The target is an MGMT family protein from Archangium, or possibly one domain of it: MPTKRKTAPRTGKERKPEPPPPFPEAVRRAVRAIPRGEVRSYAQVALYAGRPGAARGVGRELKTLENVPWWRVIRSNGTLAPSVAVEQSRRLKAEGVGMEGEGTRWRVKR

The starting binder is a nanobody of 120 residues: EVQLVESGGGLVQPGGSLRLSCAASGFTISSYYMAWFRQAPGKEREFVAESDRGDPPAYGASVVGRFTMSRDDSKNTVYLQMNSLRAEDTAVYYCAAARDEGEPEDADYWGQGTLVTVSS

Modelled complex:
């Protein structure tokens, strides 16, 4: 999905529209932009990455992306994905995010 | 009772094709993200394809351009057309269904798998 219009020339040469970054890089940028102590949903990250509707694709990318604050990404309904919820809740609590739950069933407090 | 039942696996030569089916019962696939995964011996389970609502299917890098996923809501079934098969495509192929966004392992339902062997 194209993300940019033509930009103004810098030295009198016409500049072509920059292609959108590949989805993994777009996801990395969107997730790294989430401040400590804040959360975004998989759907919001997909939207910011230029692919609305690719929320589960975000989850797949987060499994392989290194050095990103993956724990700041939650489900749109406020719950954590069960497979990562124990570690994710621990990290979110350490960042001051109110959490409620037990076992693998966690959510961000409203 | 919810079930996902894969079929269509078998032995095929390199360069050949197979079509896998996954029939769902106990729920309507139209409300779910449907996906294919595979697991080769000694390897971790690998994402193959996913068809969610409203978007074209997504594919794993190792299969894009060769595999095509489709749905038939009237038969409550998803398909995986596998072309230009290679030895490295040998795996058990699993169908999965997920209601919610999240991590790939958190699919709500999994089939038992169907074996695809690509060998000369």
């Amino acid at each position: 999905m194209p993300t940019k219009r033509k930009t103004a020339p810098r030295t009198g040469k016409e500049r072509k529209p920059e292609p959108p970054p590949p989805f993994p890089e777009a996801v990395r940028r969107a997730v790294r932009a989430i401040p400590r102590g804040e959360v975004r949903s998989y759907a919001q990250v997909a939207l910011y990455a230029g692919r609305p509707g690719a929320a589960r694709g975000v989850g797949r990318e987060l499994k392989t992306l290194e050095n990103v604050p993956w724990w700041r990404v939650i489900r749109s309904n406020g719950t954590l994905a069960p497979s990562v919820a124990v570690e994710q809740s621990r990290r979110l609590k350490a960042e001051g995010v109110g959490m409620e739950g037990e076992g693998t069933r966690w959510r961000v407090k409203r | 009772e919810v079930q996902l039942v894969e079929s269509g696996g078998g032995l095929v030569q390199p360069g050949g094709s197979l079509r896998l089916s996954c029939a769902a019962s106990g729920f309507t696939i139209s409300s779910y993200y449907m996906a294919w995964f595979r697991q080769a011996p000694g390897k971790e389970r690998e994402f193959v394809a996913e068809s969610d609502r409203g978007d074209p299917p997504a594919y794993g890098a190792s299969v894009v351009g060769r595999f095509t996923m489709s749905r038939d809501d009237s038969k409550n079934t998803v398909y995986l057309q596998m072309n230009s098969l290679r030895a490295e495509d040998t795996a058990v192929y699993y169908c999965a269904a997920a209601r919610d966004e999240g991590e790939p392992e958190d699919a709500d339902y999994w089939g038992q798998g169907t074996l695809v062997t690509v060998s000369s």

The site combines helical target residues (Y42, A43, A55, R56, G59, R60 and K63) with loop residues (G53, R75 to N77 and A81 to V84). Its arginines and lysine make it positively charged. The nanobody meets it mainly through an acidic CDR3, with further contacts from CDR1, CDR2 and the framework. Numbering runs sequentially along each chain, without an antibody scheme.

All structures and outcomes here are model predictions, not laboratory measurements. Each variant is built on the working design, the best so far, and compared with it.

The first variant pairs the CDR3 swaps A98E and E105W, and is predicted to bind much more weakly. Originally A98 rests against target R56, and E105 forms a salt bridge with target K63. The variant has no reliable pose, so crowding at 98 and a bulky ring at 105 are both only suspects.

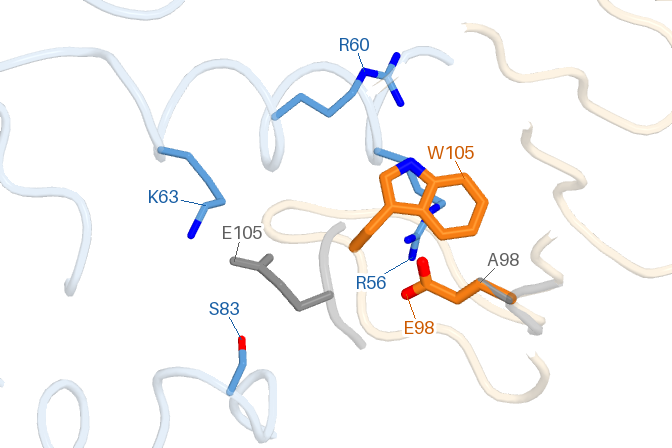
A98E and E105W overlaid on the earlier pose near target R56, R60, K63 and S83, with old side chains gray, new ones orange and target residues blue. In every panel, a dashed line is a polar contact in that particular model; some don't hold up in repeat predictions, and the text doesn't count them.

With E101W, predicted binding is far weaker. Binder E101 lies among target Y42, A55, R75 and S76, and hydrogen-bonds to S76 and the backbone of A43. The variant cannot be placed with confidence, but a large indole is probably a poor substitute for a carboxylate in this polar niche.

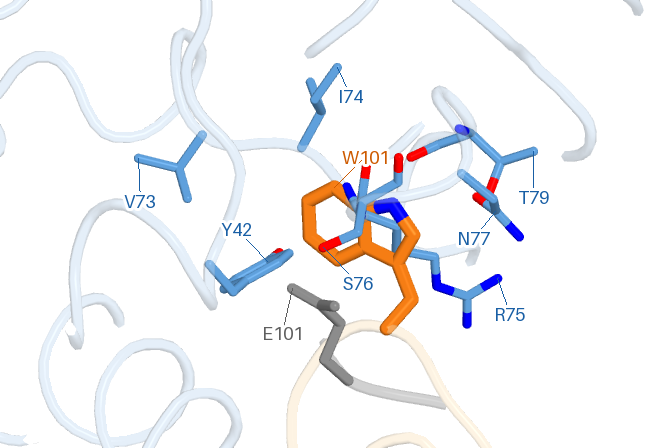
E101W overlaid on the earlier pose near target Y42, R75, S76 and N77.

E50L, in CDR2, is predicted to bind much more weakly. Binder E50 forms salt bridges with target R56 and R60. The variant's placement is uncertain, but leucine has no charge and would presumably leave those arginines without their partner.

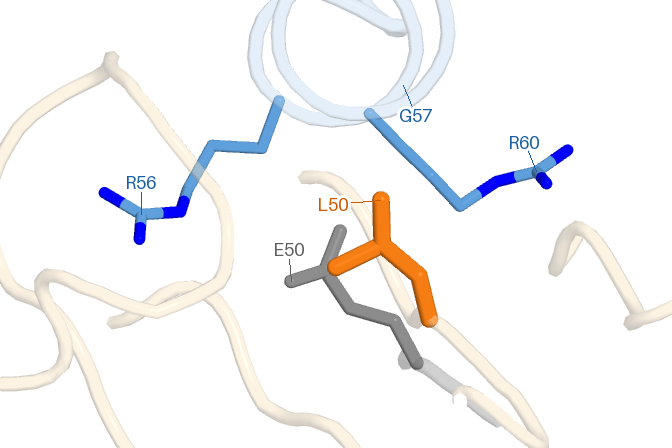
E50L beside target R56, G57 and R60.

E101R weakens predicted binding, though less severely than tryptophan does, and also yields no dependable pose. Arginine donates hydrogen bonds where glutamate accepts them, and it would bring positive charge close to target R75. Being long and polar seems insufficient here.

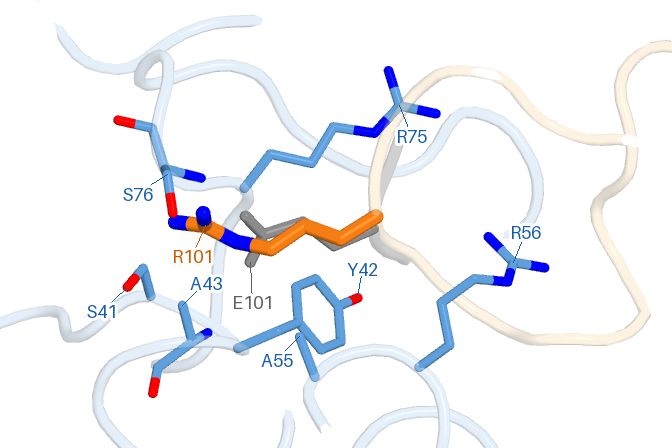
E101R overlaid on the earlier pose near target Y42, A43, R56, R75 and S76.

The CDR1 swap Y33Q is predicted to bind far more weakly. Binder Y33 lies against target R56, and aromatic rings are good partners for arginine's flat, charged end. Glutamine offers neither a ring nor a negative charge, a plausible cause, although the model settles on no clear arrangement.

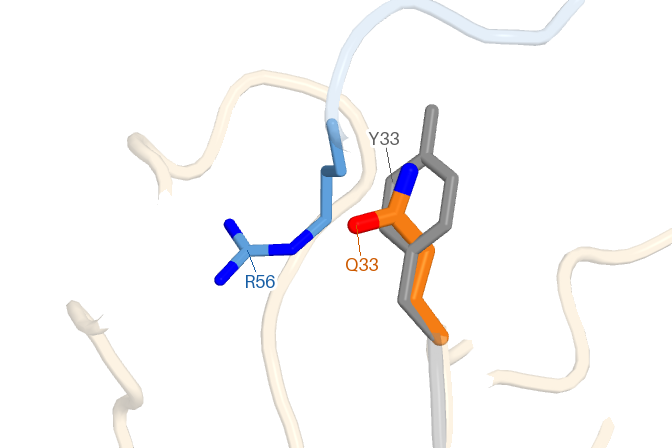
Y33Q overlaid on the earlier pose beside target R56.

D106S leaves predicted binding about the same. Binder D106 touches target P82 and S83 and hydrogen-bonds to the latter, whereas S106 bonds through its backbone to target R56. Binder E103 takes over the P82 and S83 contacts, leaving target Y42 and V84, and binder E101 loses its backbone bond to R75. The loop appears to compensate by rearranging. The working design keeps D106.

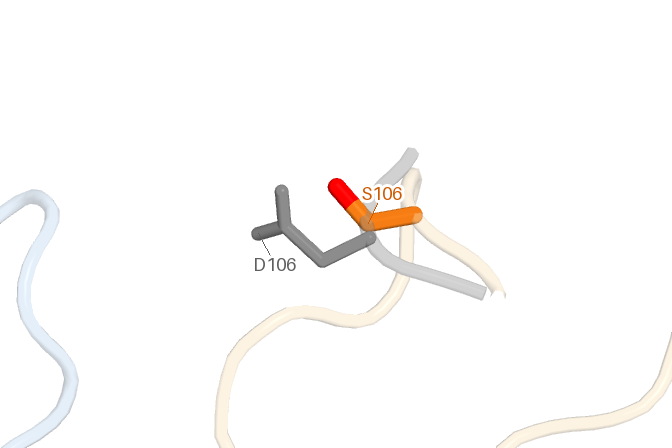
D106S with the old binder overlaid on the new pose, and no target residue close enough to draw.

Together, P104A and D106Y make predicted binding much weaker. Binder P104 normally sits against target R60 and K63, and no trustworthy pose emerges for the variant. Alanine may loosen the loop, or tyrosine may be too large where serine fits; the pair does not separate these explanations.

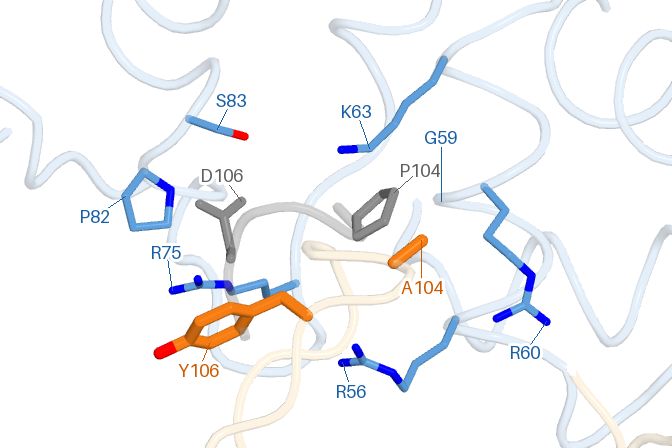
P104A and D106Y near target R60, K63, R75, P82 and S83.

A variant with D52Y and D100Y is predicted to bind about as tightly as the working design, but in a different pose. Binder residue 52 goes from grazing target G53 to contacting S83. Residue 100 keeps its backbone bond to target R56 but trades R75 for G59, R60 and K63. New contacts need not add up to a gain, and neither swap is kept.

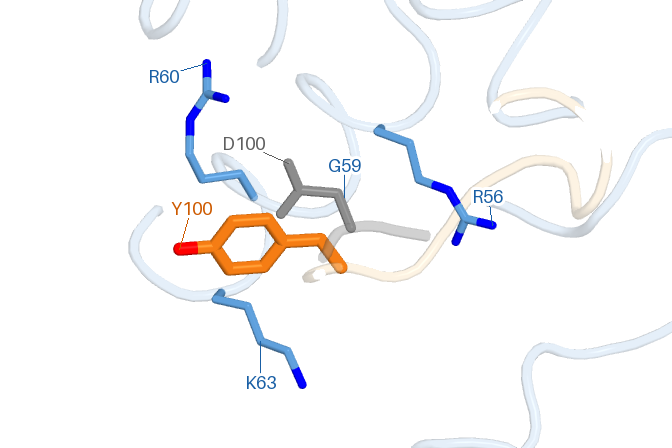
D100Y with the old binder overlaid on the new pose, near target R56, G59, R60 and K63.

E103P is predicted to bind more tightly. Binder E103 hydrogen-bonds to target Y42 and touches G59 and V84; proline instead lies against K63 and A81, preserving the backbone bond to R56. Binder F37 also gains contact with target R60, while binder D55 leaves G53. Proline restricts the backbone, so it may hold CDR3 in a useful shape, outweighing the lost hydrogen bond. This becomes the working design.

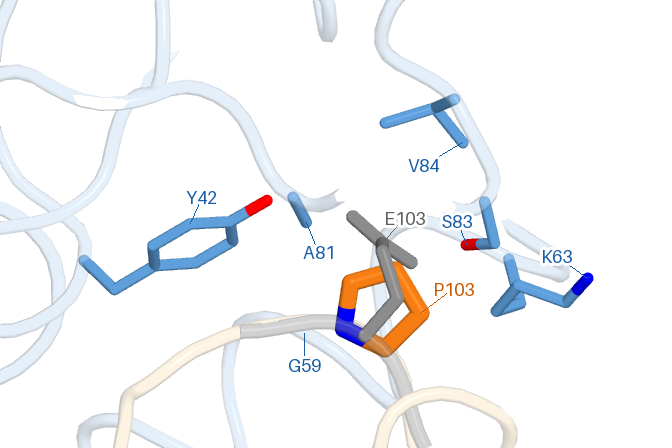
E103P among target Y42, G59, K63, A81, S83 and V84.

Combining Y33E with E105K gives weaker predicted binding. Binder E33 stays against target R56 and adds a salt bridge to it. At binder position 105, lysine keeps a contact with target S83 but loses the packing and salt bridge with K63. Repulsion between lysines, loss of the tyrosine ring, or both could outweigh the new bridge.

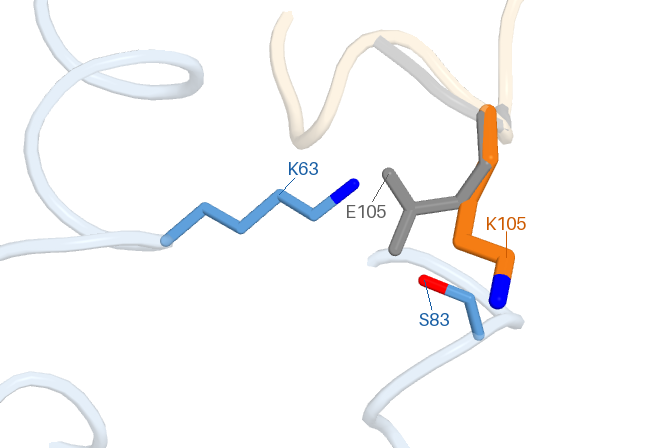
E105K beside target K63 and S83.

G102W with P103N is predicted to bind far more weakly. Binder G102 only skims target Y42, R56, G59 and A81, and the variant has no well-defined pose. Tryptophan may not fit there, but the proline is removed too, so the cause is ambiguous.

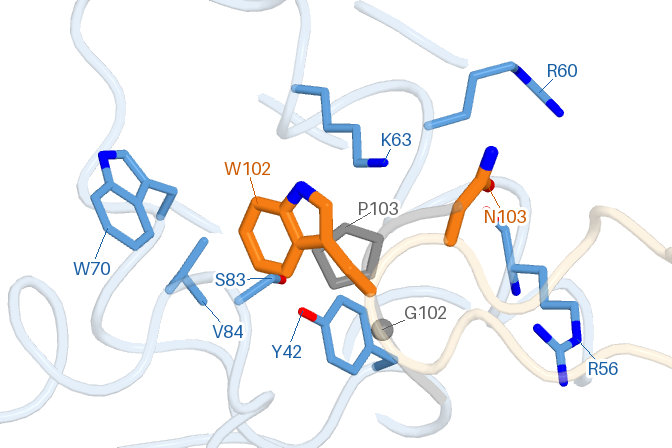
G102W and P103N near target Y42, R56, R60, K63, S83 and V84.

G102A alone also greatly weakens predicted binding and leaves the pose unresolved. Only a methyl group is added. Either there is no room for it, or the loop needs backbone angles that glycine adopts most easily. A residue can matter while making little contact.

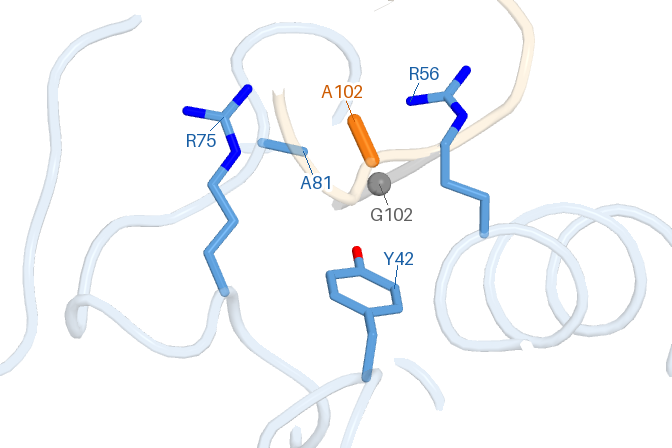
G102A near target Y42, R56, R75 and A81.

For E101Q with P103T, the prediction is much weaker binding. Binder Q101 retains glutamate's hydrogen bonds to target R75 and S76 and its contact with Y42, while its packing shifts from S76 to A55. Binder T103 keeps the R56 and K63 contacts, leaves A81 and hydrogen-bonds to S83. These modest changes do not explain the drop; the lost charge or lost rigidity might.

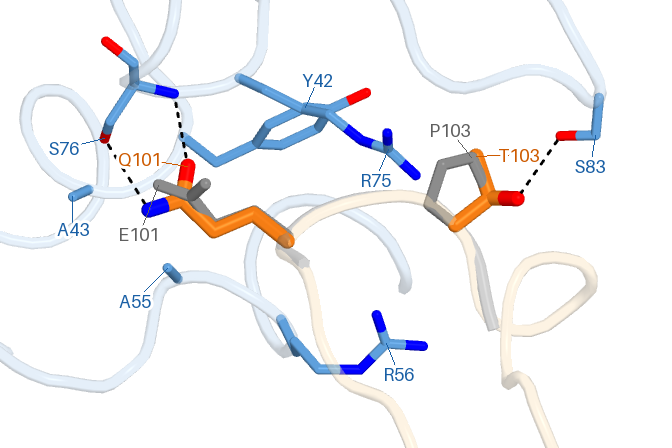
E101Q and P103T near target Y42, A55, R56, R75, S76 and S83.

P103K is predicted to bind much more weakly. Lysine keeps the backbone bond to target R56 but moves from K63 and A81 to G59 and V84. Binder E101 regains its bond to target A43, while binder F37, A98 and E105 lose their packing on R60, R56 and K63, respectively. Flexible glutamate is also less favored than proline here, and lysine's positive charge probably adds a penalty on this basic surface.

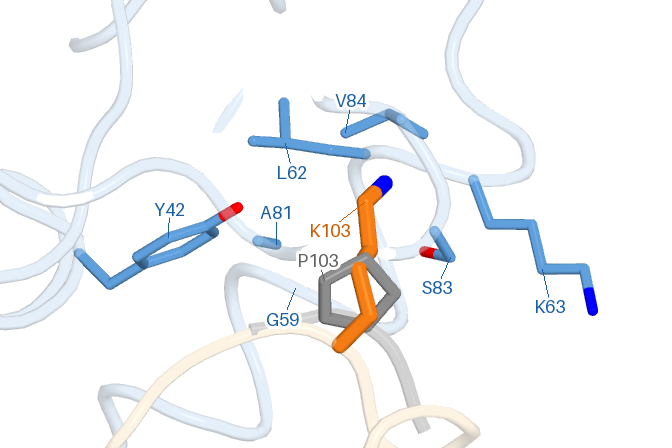
P103K among target Y42, G59, K63, A81 and V84.

With G102V, predicted binding is again far weaker, and the binder cannot be reliably positioned. Valine is branched and larger than alanine, so this agrees with a need for glycine's small size or backbone freedom.

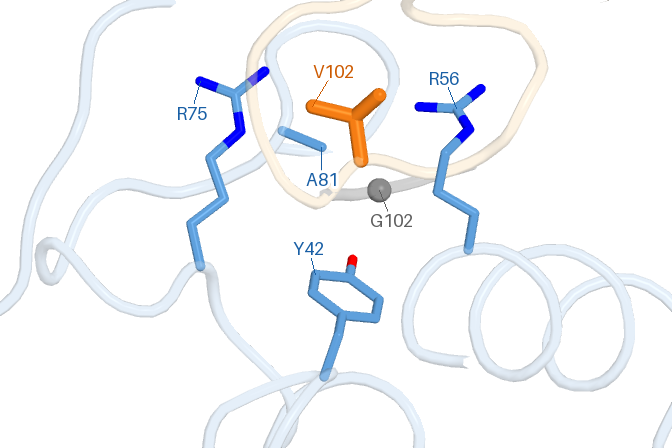
G102V near target Y42, R56, R75 and A81.

E50K is predicted to bind much more weakly, with no convincing pose. It puts a positive charge where glutamate bridges target R56 and R60. Taken with E50L, this suggests that the negative charge itself matters.

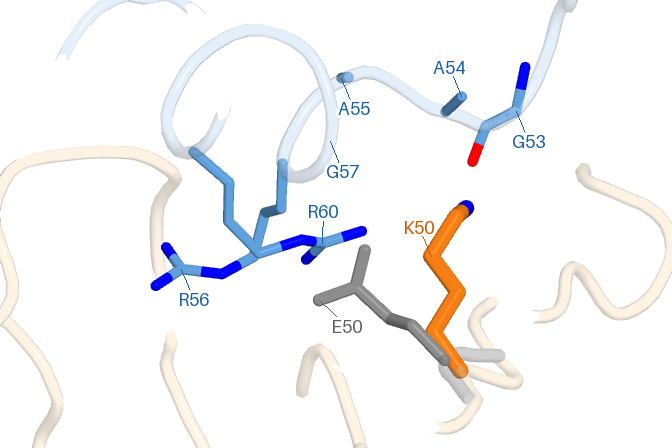
E50K overlaid on the earlier pose near target R56, G57 and R60.

The pair D55E and E105L is predicted to bind more tightly. Binder D55 has no stable contact in the working design, whereas the longer E55 reaches target G53. L105 gives up glutamate's contacts with target K63 and S83, including the salt bridge, and makes no lasting replacement. Binder P103 gains target V84, while binder F37, A98 and E101 lose packing on R60, R56 and S76, respectively. Neither swap can be credited alone, but the K63 bridge appears dispensable in this setting. Both are kept.

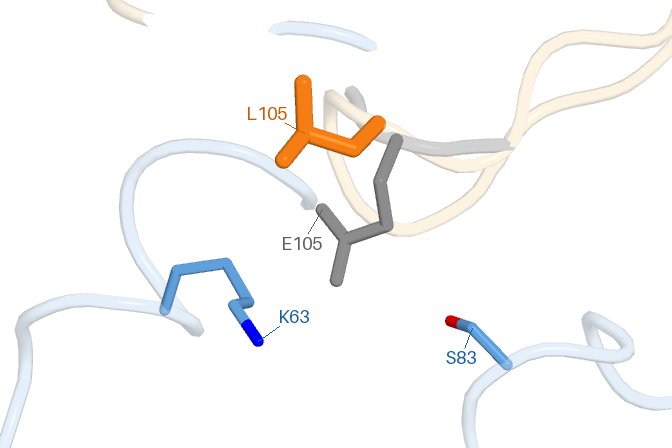
E105L beside target K63 and S83.

The best design overall carries D55E, E103P and E105L. It is predicted to bind much more tightly than the start, with moderate confidence in its interface. Its sequence is: EVQLVESGGGLVQPGGSLRLSCAASGFTISSYYMAWFRQAPGKEREFVAESDRGEPPAYGASVVGRFTMSRDDSKNTVYLQMNSLRAEDTAVYYCAAARDEGPPLDADYWGQGTLVTVSS

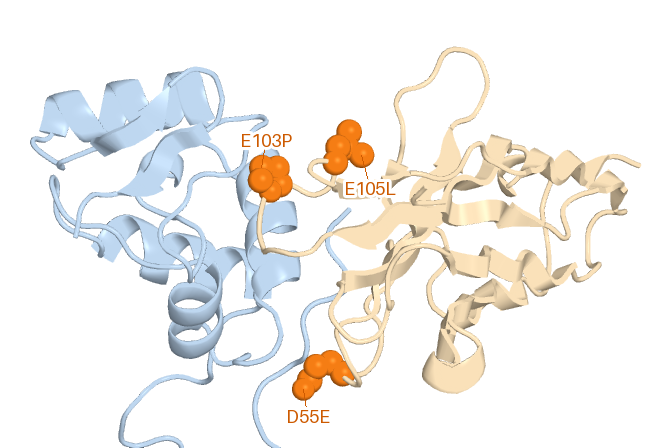
The final complex, with the target pale blue, the binder pale orange and side chains that differ from the start as orange spheres.

Against this target, the predictions favor well-placed acids and a particular CDR3 shape. Binder position 50 wants an acid facing target R56 and R60, with Y33 and F47 lying against those respective arginines. Position 101 favors glutamate beside target Y42 and S76. Binder D100 and D106 form salt bridges with target R75 in the final model, though variants replacing either can break even.

The loop fares best with glycine at 102 and proline at 103, against target A81 and V84, followed by P104 against R60 and K63, although that proline is never swapped alone. E55 and L105 are supported only as a pair. The predictions argue against any side chain at 102, bulk at 101, glutamine in place of Y33, loss of the acid at 50, and positive charge at 50, 101 or 103.